# Substitutions in a minibinder for TsaE

A phenylalanine in a loop marks one edge of this site, which also takes in neighboring strands and a helical stretch rich in glutamate. The target is the tRNA threonylcarbamoyladenosine biosynthesis protein TsaE from Gemmatimonadota. All structures here are predicted, and the binding outcomes are computed from their interfaces, not measured.

Target: MSRSPSHESQLGPNALSEPELVHWGERVGATIQPPLWIALHGPLGAGKSVLARAICRGAGITGHIPSPSFTLVQGYSSPRSFPVHHVDLFRLQPGDPIEPLGWEELLSAPGLVLLEWAERAGDRQPADRWEVDMEYGSTPEQRVVRVKRLGSAPELLQW

Starting binder: NISVNYARLIKEALDKGDKKAFKKLYKEFEKVIKKYFKEQGLELDQNPPYLYAKRLKREFKKRQ

This is the structural model for those sequences.
Amino acid sequence: MSRSPSHESQLGPNALSEPELVHWGERVGATIQPPLWIALHGPLGAGKSVLARAICRGAGITGHIPSPSFTLVQGYSSPRSFPVHHVDLFRLQPGDPIEPLGWEELLSAPGLVLLEWAERAGDRQPADRWEVDMEYGSTPEQRVVRVKRLGSAPELLQW
Amino acid sequence: NISVNYARLIKEALDKGDKKAFKKLYKEFEKVIKKYFKEQGLELDQNPPYLYAKRLKREFKKRQ
Repeated sequence: MSRSPSHESQLGPNALSEPELVHWGERVGATIQPPLWIALHGPLGAGKSVLARAICRGAGITGHIPSPSFTLVQGYSSPRSFPVHHVDLFRLQPGDPIEPLGWEELLSAPGLVLLEWAERAGDRQPADRWEVDMEYGSTPEQRVVRVKRLGSAPELLQW
Repeated sequence: NISVNYARLIKEALDKGDKKAFKKLYKEFEKVIKKYFKEQGLELDQNPPYLYAKRLKREFKKRQ
């Protein structure tokens, strides 16, 4: 059971089906006020990419949203008038410099940053952010999702 | 990751003061990444490795 001081600082844990996860992600992208950094944590297959793409779609990004296999970082222009950056650090090796990813440019971006495998960035992330922890649920179709609001990040959006 | 690799090499050339390598690598980077982003329908001006390389080019010009 969560011992959060209020619902505004933490959301979940909650067991979500994939459609529920997608719906919540789309609401996040459609409604949240930038800037917002969303750090996504969890094992392979826990739904980080599903959620990141749902948030992109909610922010109005249309068409194919591929995994960032070429650059580790992809950027889009939202019709909500801010950039959306989708970052996947799965292939960042220990000891790799982070600056060539354009890390300073990401830290100063005025829009949304969606960071998969965020633990590989360590303490190089903004203090004001959401931390999303994803785990497998009790059935193959469910994921357990917890969200923490850190610092002065925007208020959490209910399920 | 070709974008990040180019950005790294450009930074190395800048730090060494290797003007020839910098100019060559930056020109190659622009050519390659413009082609890739056009083929993928992605926005180059929102790509952080590209933005980083452009910042390095501004630094290179200041050192001239």

The binder has 64 residues, and every higher-numbered residue below belongs to the target. Each mutant is compared with the reference, the best design so far.

## P49H and R55L

What happens when two positions in the binder's third helix change together? P49 rests against target V73 and L101, and R55 forms a salt bridge with E105. Making P49H and R55L brings a large predicted loss. The mutant cannot be placed reliably on the target. Leucine removes the charge and histidine puts a polar ring beside greasy residues, so either could be responsible.

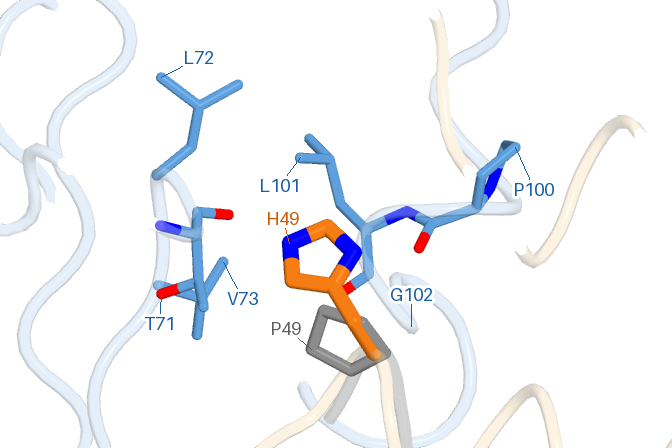
P49H (old side chain gray, new orange) is laid onto the earlier pose beside target V73 and L101 (blue). The close-ups each come from a single predicted structure, whose polar contacts are dashed; the text goes by what most predictions agree on, which may be fewer bonds.

## R55K

Can lysine stand in for the arginine paired with target E105? R55K is computed to be unfavorable, and its binding position is uncertain. The positive charge remains, which suggests that arginine's reach or its broad hydrogen-bonding tip also matters.

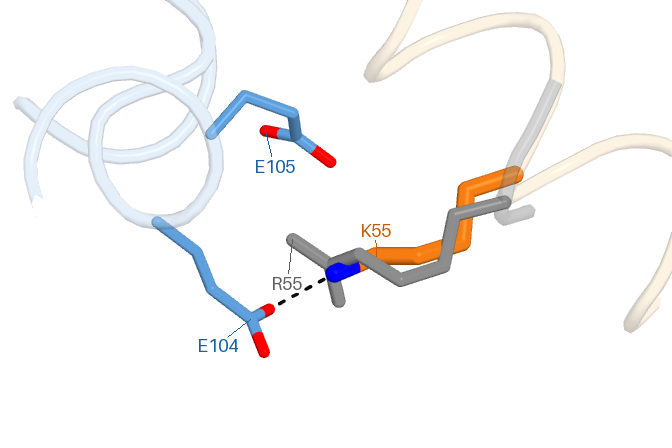
R55K is shown with target E104 and E105.

## E43P

How does the binder's loop respond to proline? E43 lies against target Y76 and S77, hydrogen bonding to the latter's side chain and backbone. With E43P, computed binding is about unchanged. Proline only grazes G75, Y76 and S77, and binder Q46 also loses its bond to S77, so these bonds seem dispensable.

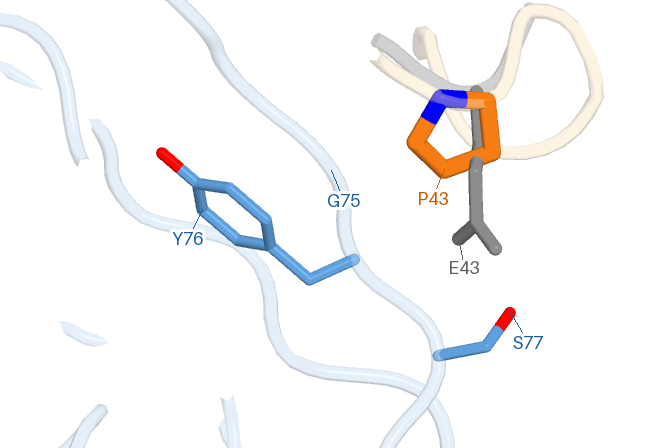
E43P is shown with target G75, Y76 and S77.

## V4I

What does an extra carbon do in the first helix, where V4 touches target P100? V4I is predicted to be neutral. Isoleucine meets L101 instead, and binder S3, V32 and I33 reach F70, while E43 and Q46 lose contacts around S77. These shifts may cancel out.

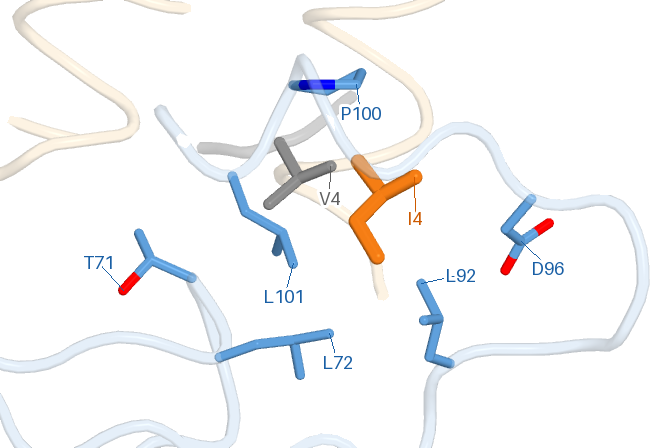
V4I is shown with target residues including P100 and L101.

## Q46I

Does the loop prefer a polar or a greasy residue at 46? Q46 touches target G75 and hydrogen bonds to S77 and, through its backbone, H85. Q46I is a predicted gain and becomes the reference. Isoleucine keeps the backbone bond and adds contact with Y76, and the binder gains contacts with F70 and T71 elsewhere. Covering the strand with a nonpolar side chain is probably worth more than the bond to S77.

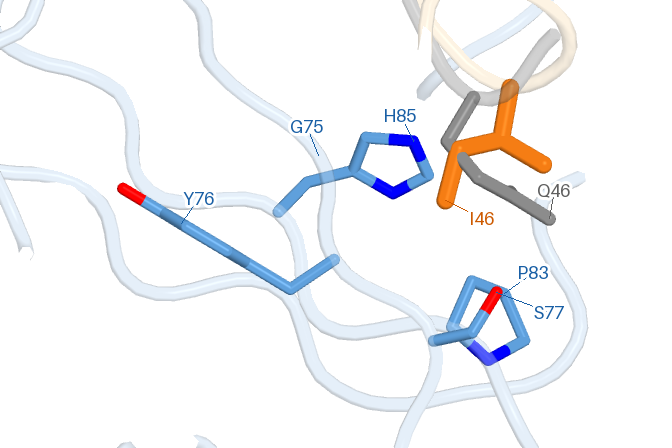
Q46I is shown with target G75, Y76, S77, P83 and H85.

## E43P alongside I46

What does E43P do in this new setting, where E43 still hydrogen bonds to target S77? Computed binding goes up, and the proline is carried forward. It rests on Y76 and binder I46 now reaches P83, although several contacts with T71 disappear. Proline may stiffen the loop in a shape that suits I46, which would explain why it makes little difference alongside Q46.

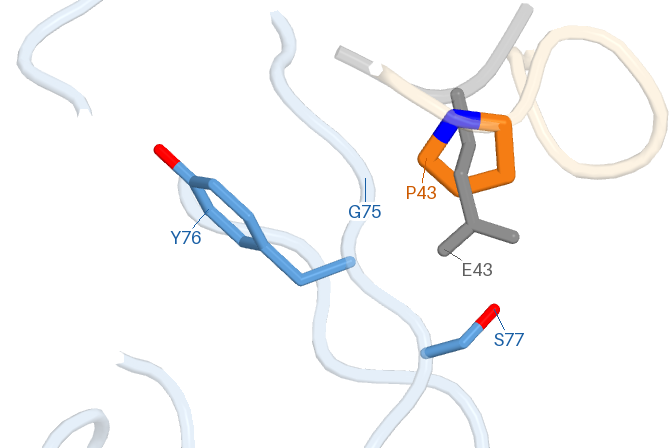
E43P is shown with target G75, Y76 and S77.

## P49I

How does isoleucine fare in place of P49, which now touches target L101? P49I leaves computed binding about level and is not kept. Isoleucine touches both V73 and L101, and binder N1, I2 and N47 gain hydrogen bonds to the target's backbone, but I46 loses P83. Either nonpolar residue seems to suit this spot.

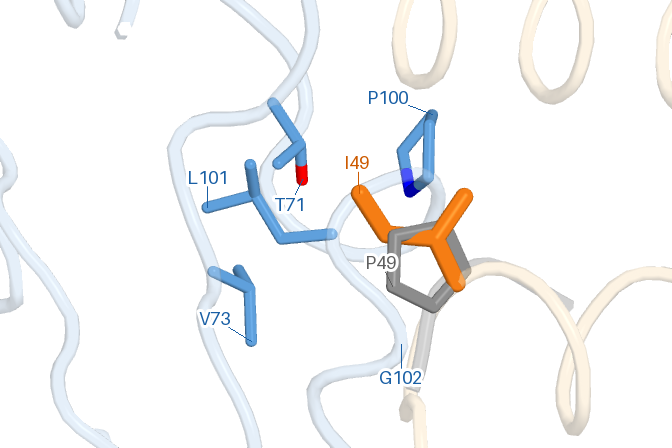
P49I is shown with target residues including V73 and L101.

## R55M

What if position 55 stays long but loses the charge that pairs with target E105? R55M is predicted to destabilize the complex greatly, and no dependable binding arrangement emerges. Methionine cannot form a salt bridge, so length alone appears insufficient.

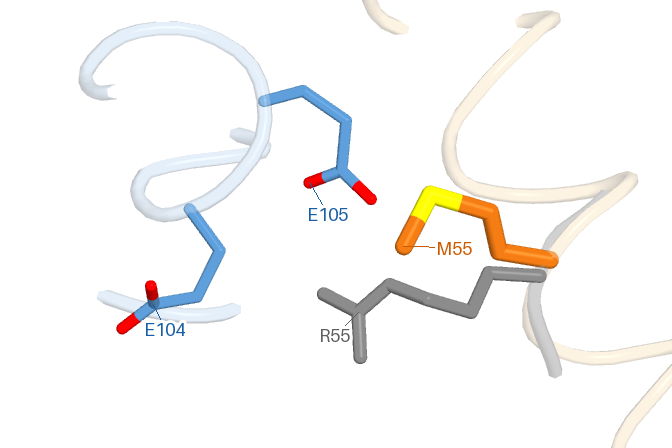
R55M is laid onto the earlier pose beside target E104 and E105.

## R8Q and F37I

What follows from changing the first and second helices at once? R8 touches target P100, while F37 now has no consistent target contact. Together, R8Q and F37I are computed to be highly unfavorable. Glutamine touches P97 and P100, isoleucine makes no lasting contact, and binder Y36 gains a hydrogen bond to Q74. The contacts do not explain the loss, and neither substitution can be singled out.

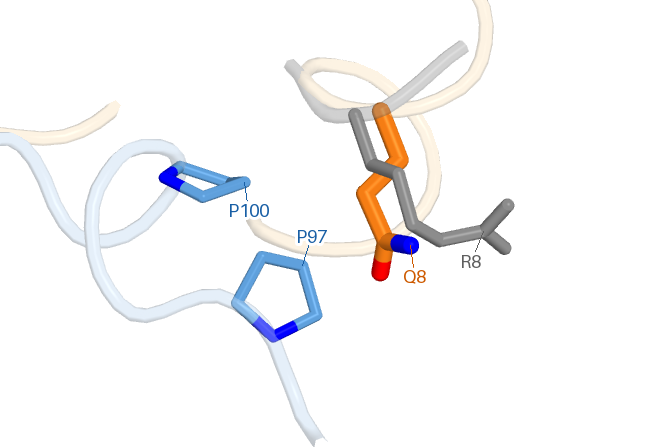
R8Q is shown with target P97 and P100.

## S3F

What does an aromatic ring do at S3, which currently has no stable contact with the target? S3F is predicted to stabilize the complex and joins the reference. The phenylalanine makes no persistent contact in this mutant either, so the interface offers no clear explanation.

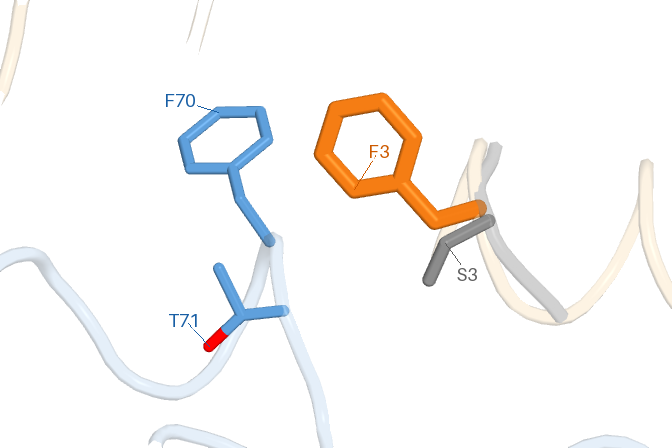
S3F is shown with target F70 and T71.

## P48I

Can isoleucine replace P48, which sits among target V73, H85, G102 and L106? P48I gives a large predicted loss. Isoleucine keeps those neighbors and adds E105, as does binder Y52, but P49 loses L101. The bulkier residue may shift the third helix, or that helix may need proline's rigidity at its start.

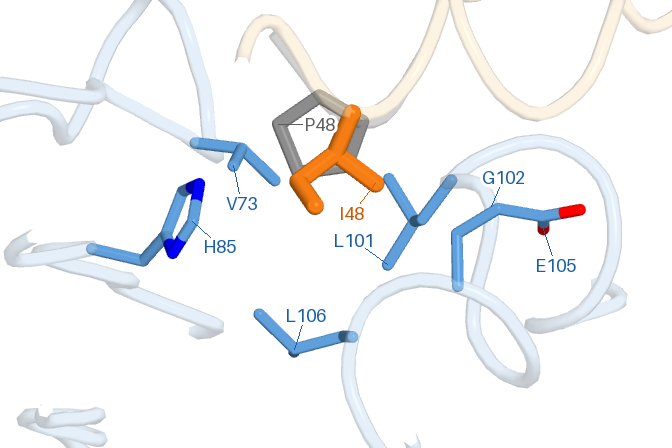
P48I is shown with target residues including V73, H85, G102 and L106.

## F37H

How does a smaller, polar ring fare at F37, which has no lasting hold on the target? F37H is computed to be favorable and is retained. Histidine has no regular target contact either. The effect may be indirect, perhaps through the binder's own fold.

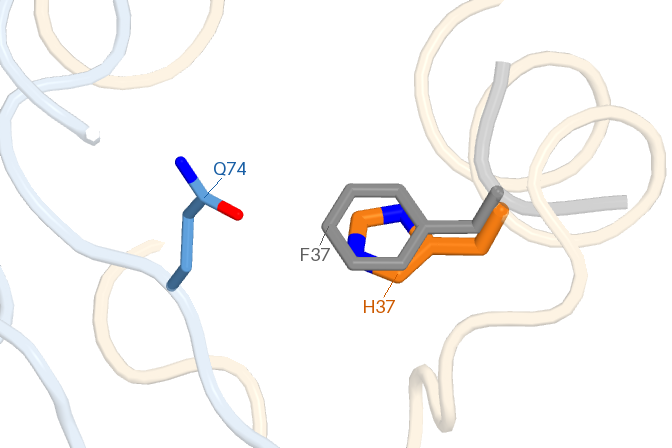
F37H is shown with target Q74.

## N1F

Does a large ring suit the binder's first position, where N1 touches target L72? With N1F, computed binding goes down. Phenylalanine keeps L72, reaches R91 and forms a backbone-to-backbone hydrogen bond with F70. These added contacts do not account for the loss, though the rigid ring may fit awkwardly.

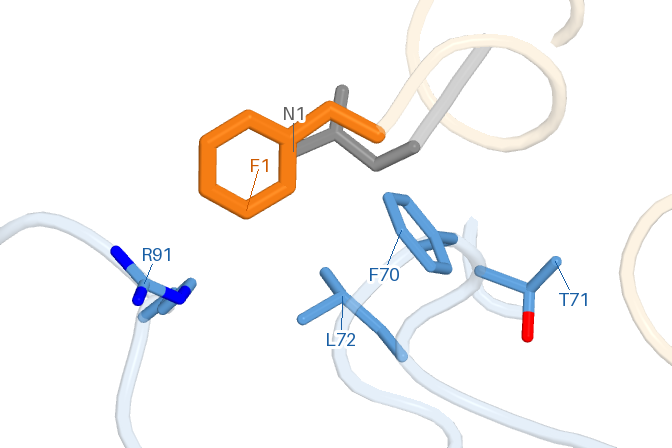
N1F is shown with target F70, T71, L72 and R91.

## A7S

What does a hydroxyl do at A7, which lies against target P100? A7S produces no clear predicted change and is set aside. Serine keeps the contact and hydrogen bonds to P100's backbone. The bond may only repay the cost of taking the hydroxyl out of water.

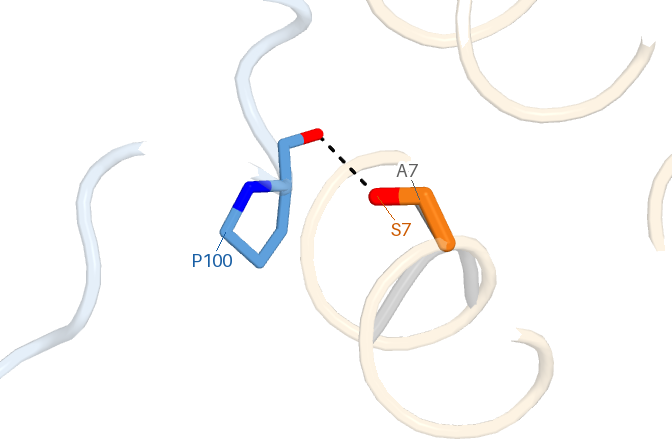
A7S is shown with target P100.

## N1M and A7T

How do N1M and A7T fare together, replacing residues that touch target L72 and P100 respectively? The pair is a predicted gain and forms the new reference. Methionine keeps L72 and bonds backbone to backbone with F70, while threonine touches P100 and bonds to its backbone. N1F and A7S make the same bonds without benefit, so methionine's flexibility or threonine's methyl group may matter, but their shares cannot be separated.

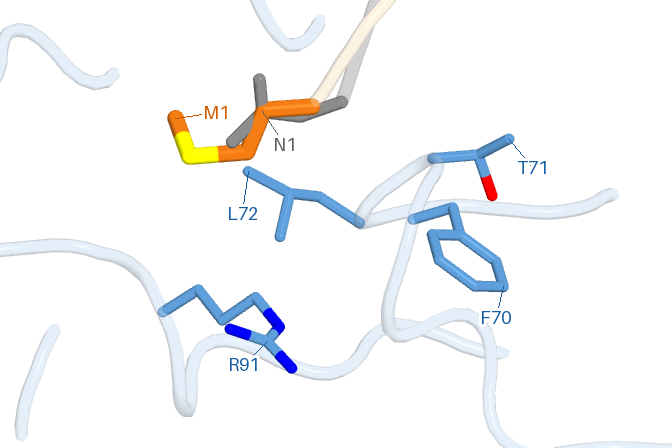
N1M is shown with target F70, T71, L72 and R91.

## R55D

What does reversing the charge do, now that R55 bridges both target E104 and E105? Computed binding goes down sharply with R55D, and the binder's placement becomes unreliable. Aspartate is short and negative, so it probably trades the salt bridges for repulsion.

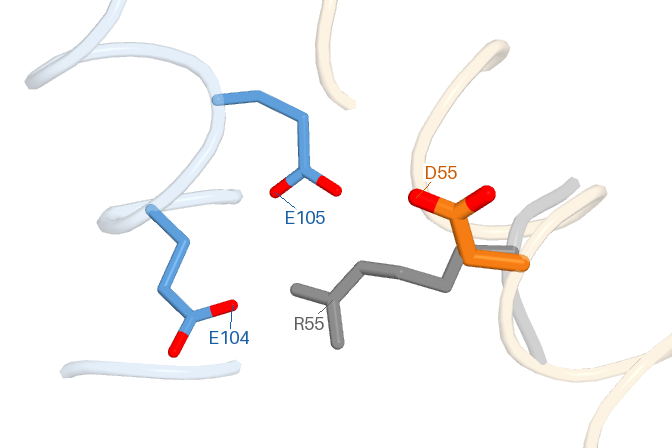
R55D is laid onto the earlier pose beside target E104 and E105.

## P49I in the updated reference

How does P49I behave now, with P49 touching both target V73 and L101? It is again predicted to be neutral, and proline stays. Isoleucine keeps both contacts, while binder P43 loses G75. The two side chains seem to cover this patch about equally well.

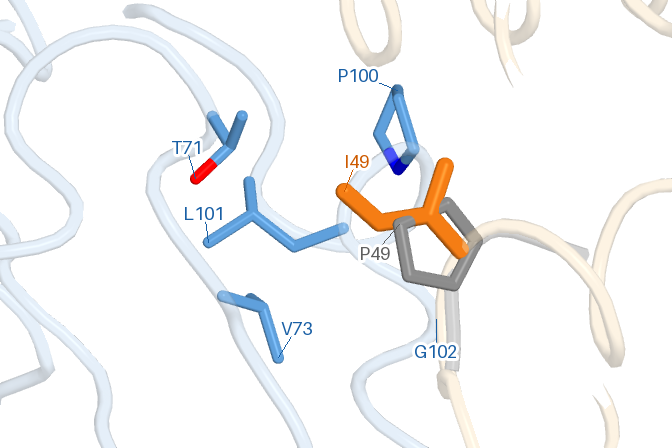
P49I is shown with target residues including V73 and L101.

## I46K

Can the loop take a charge at 46? I46 covers target G75, Y76 and P83, and its backbone bonds to H85. I46K is predicted to destabilize the complex severely. Lysine keeps G75 and the backbone bond but loses Y76 and P83. Binder P43 also leaves G75, while L42 picks up P66. As with glutamine, a polar tip seems a poor match for this surface.

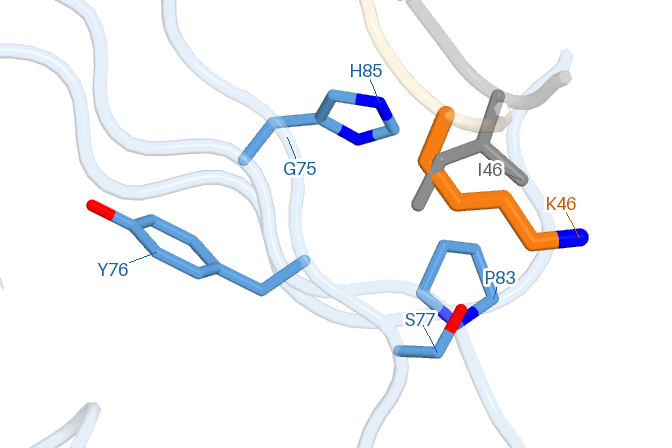
I46K is shown with target G75, Y76, S77, P83 and H85.

## The resulting design

The best design carries N1M, S3F, A7T, F37H, E43P and Q46I. Its predicted binding is far better than the starting binder's, and its interface is modelled with confidence.

Final binder: MIFVNYTRLIKEALDKGDKKAFKKLYKEFEKVIKKYHKEQGLPLDINPPYLYAKRLKREFKKRQ

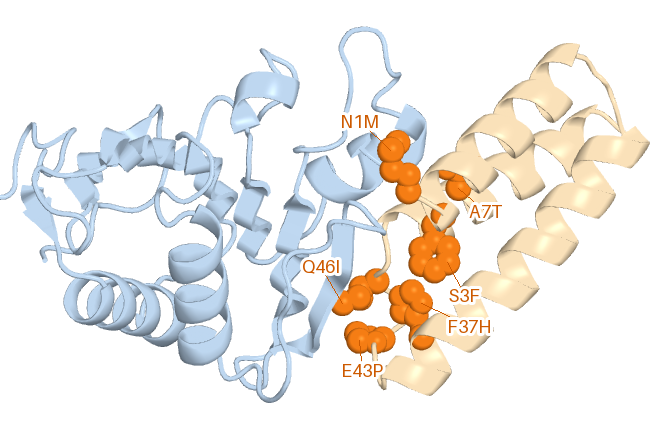
The final complex shows the target in pale blue, the binder in pale orange and the changed side chains as orange spheres.

## What this target wants from a binder

The predictions favor arginine at binder position 55, facing target E104 and E105, and proline at 48, among V73, H85, G102 and L106. Position 49 accepts proline or isoleucine against V73 and L101. Nearby, binder L51 touches E105, and Y52 covers E99, P100 and G102, though neither is varied here.

Along the target's strands, the models prefer nonpolar cover to hydrogen bonds with S77: isoleucine at 46, its backbone bonded to H85, with proline at 43 helping once that isoleucine is present. At the binder's N-terminal end, they favor M1 against L72 together with T7 against P100. F3, which touches T71 in the final model, and H37 are also preferred, for unclear reasons.

The computed losses argue against lysine, methionine or aspartate at 55, lysine at 46, isoleucine at 48 and phenylalanine at 1, as well as the pairs P49H with R55L and R8Q with F37I. Extra contacts or hydrogen bonds alone do not reliably raise predicted binding.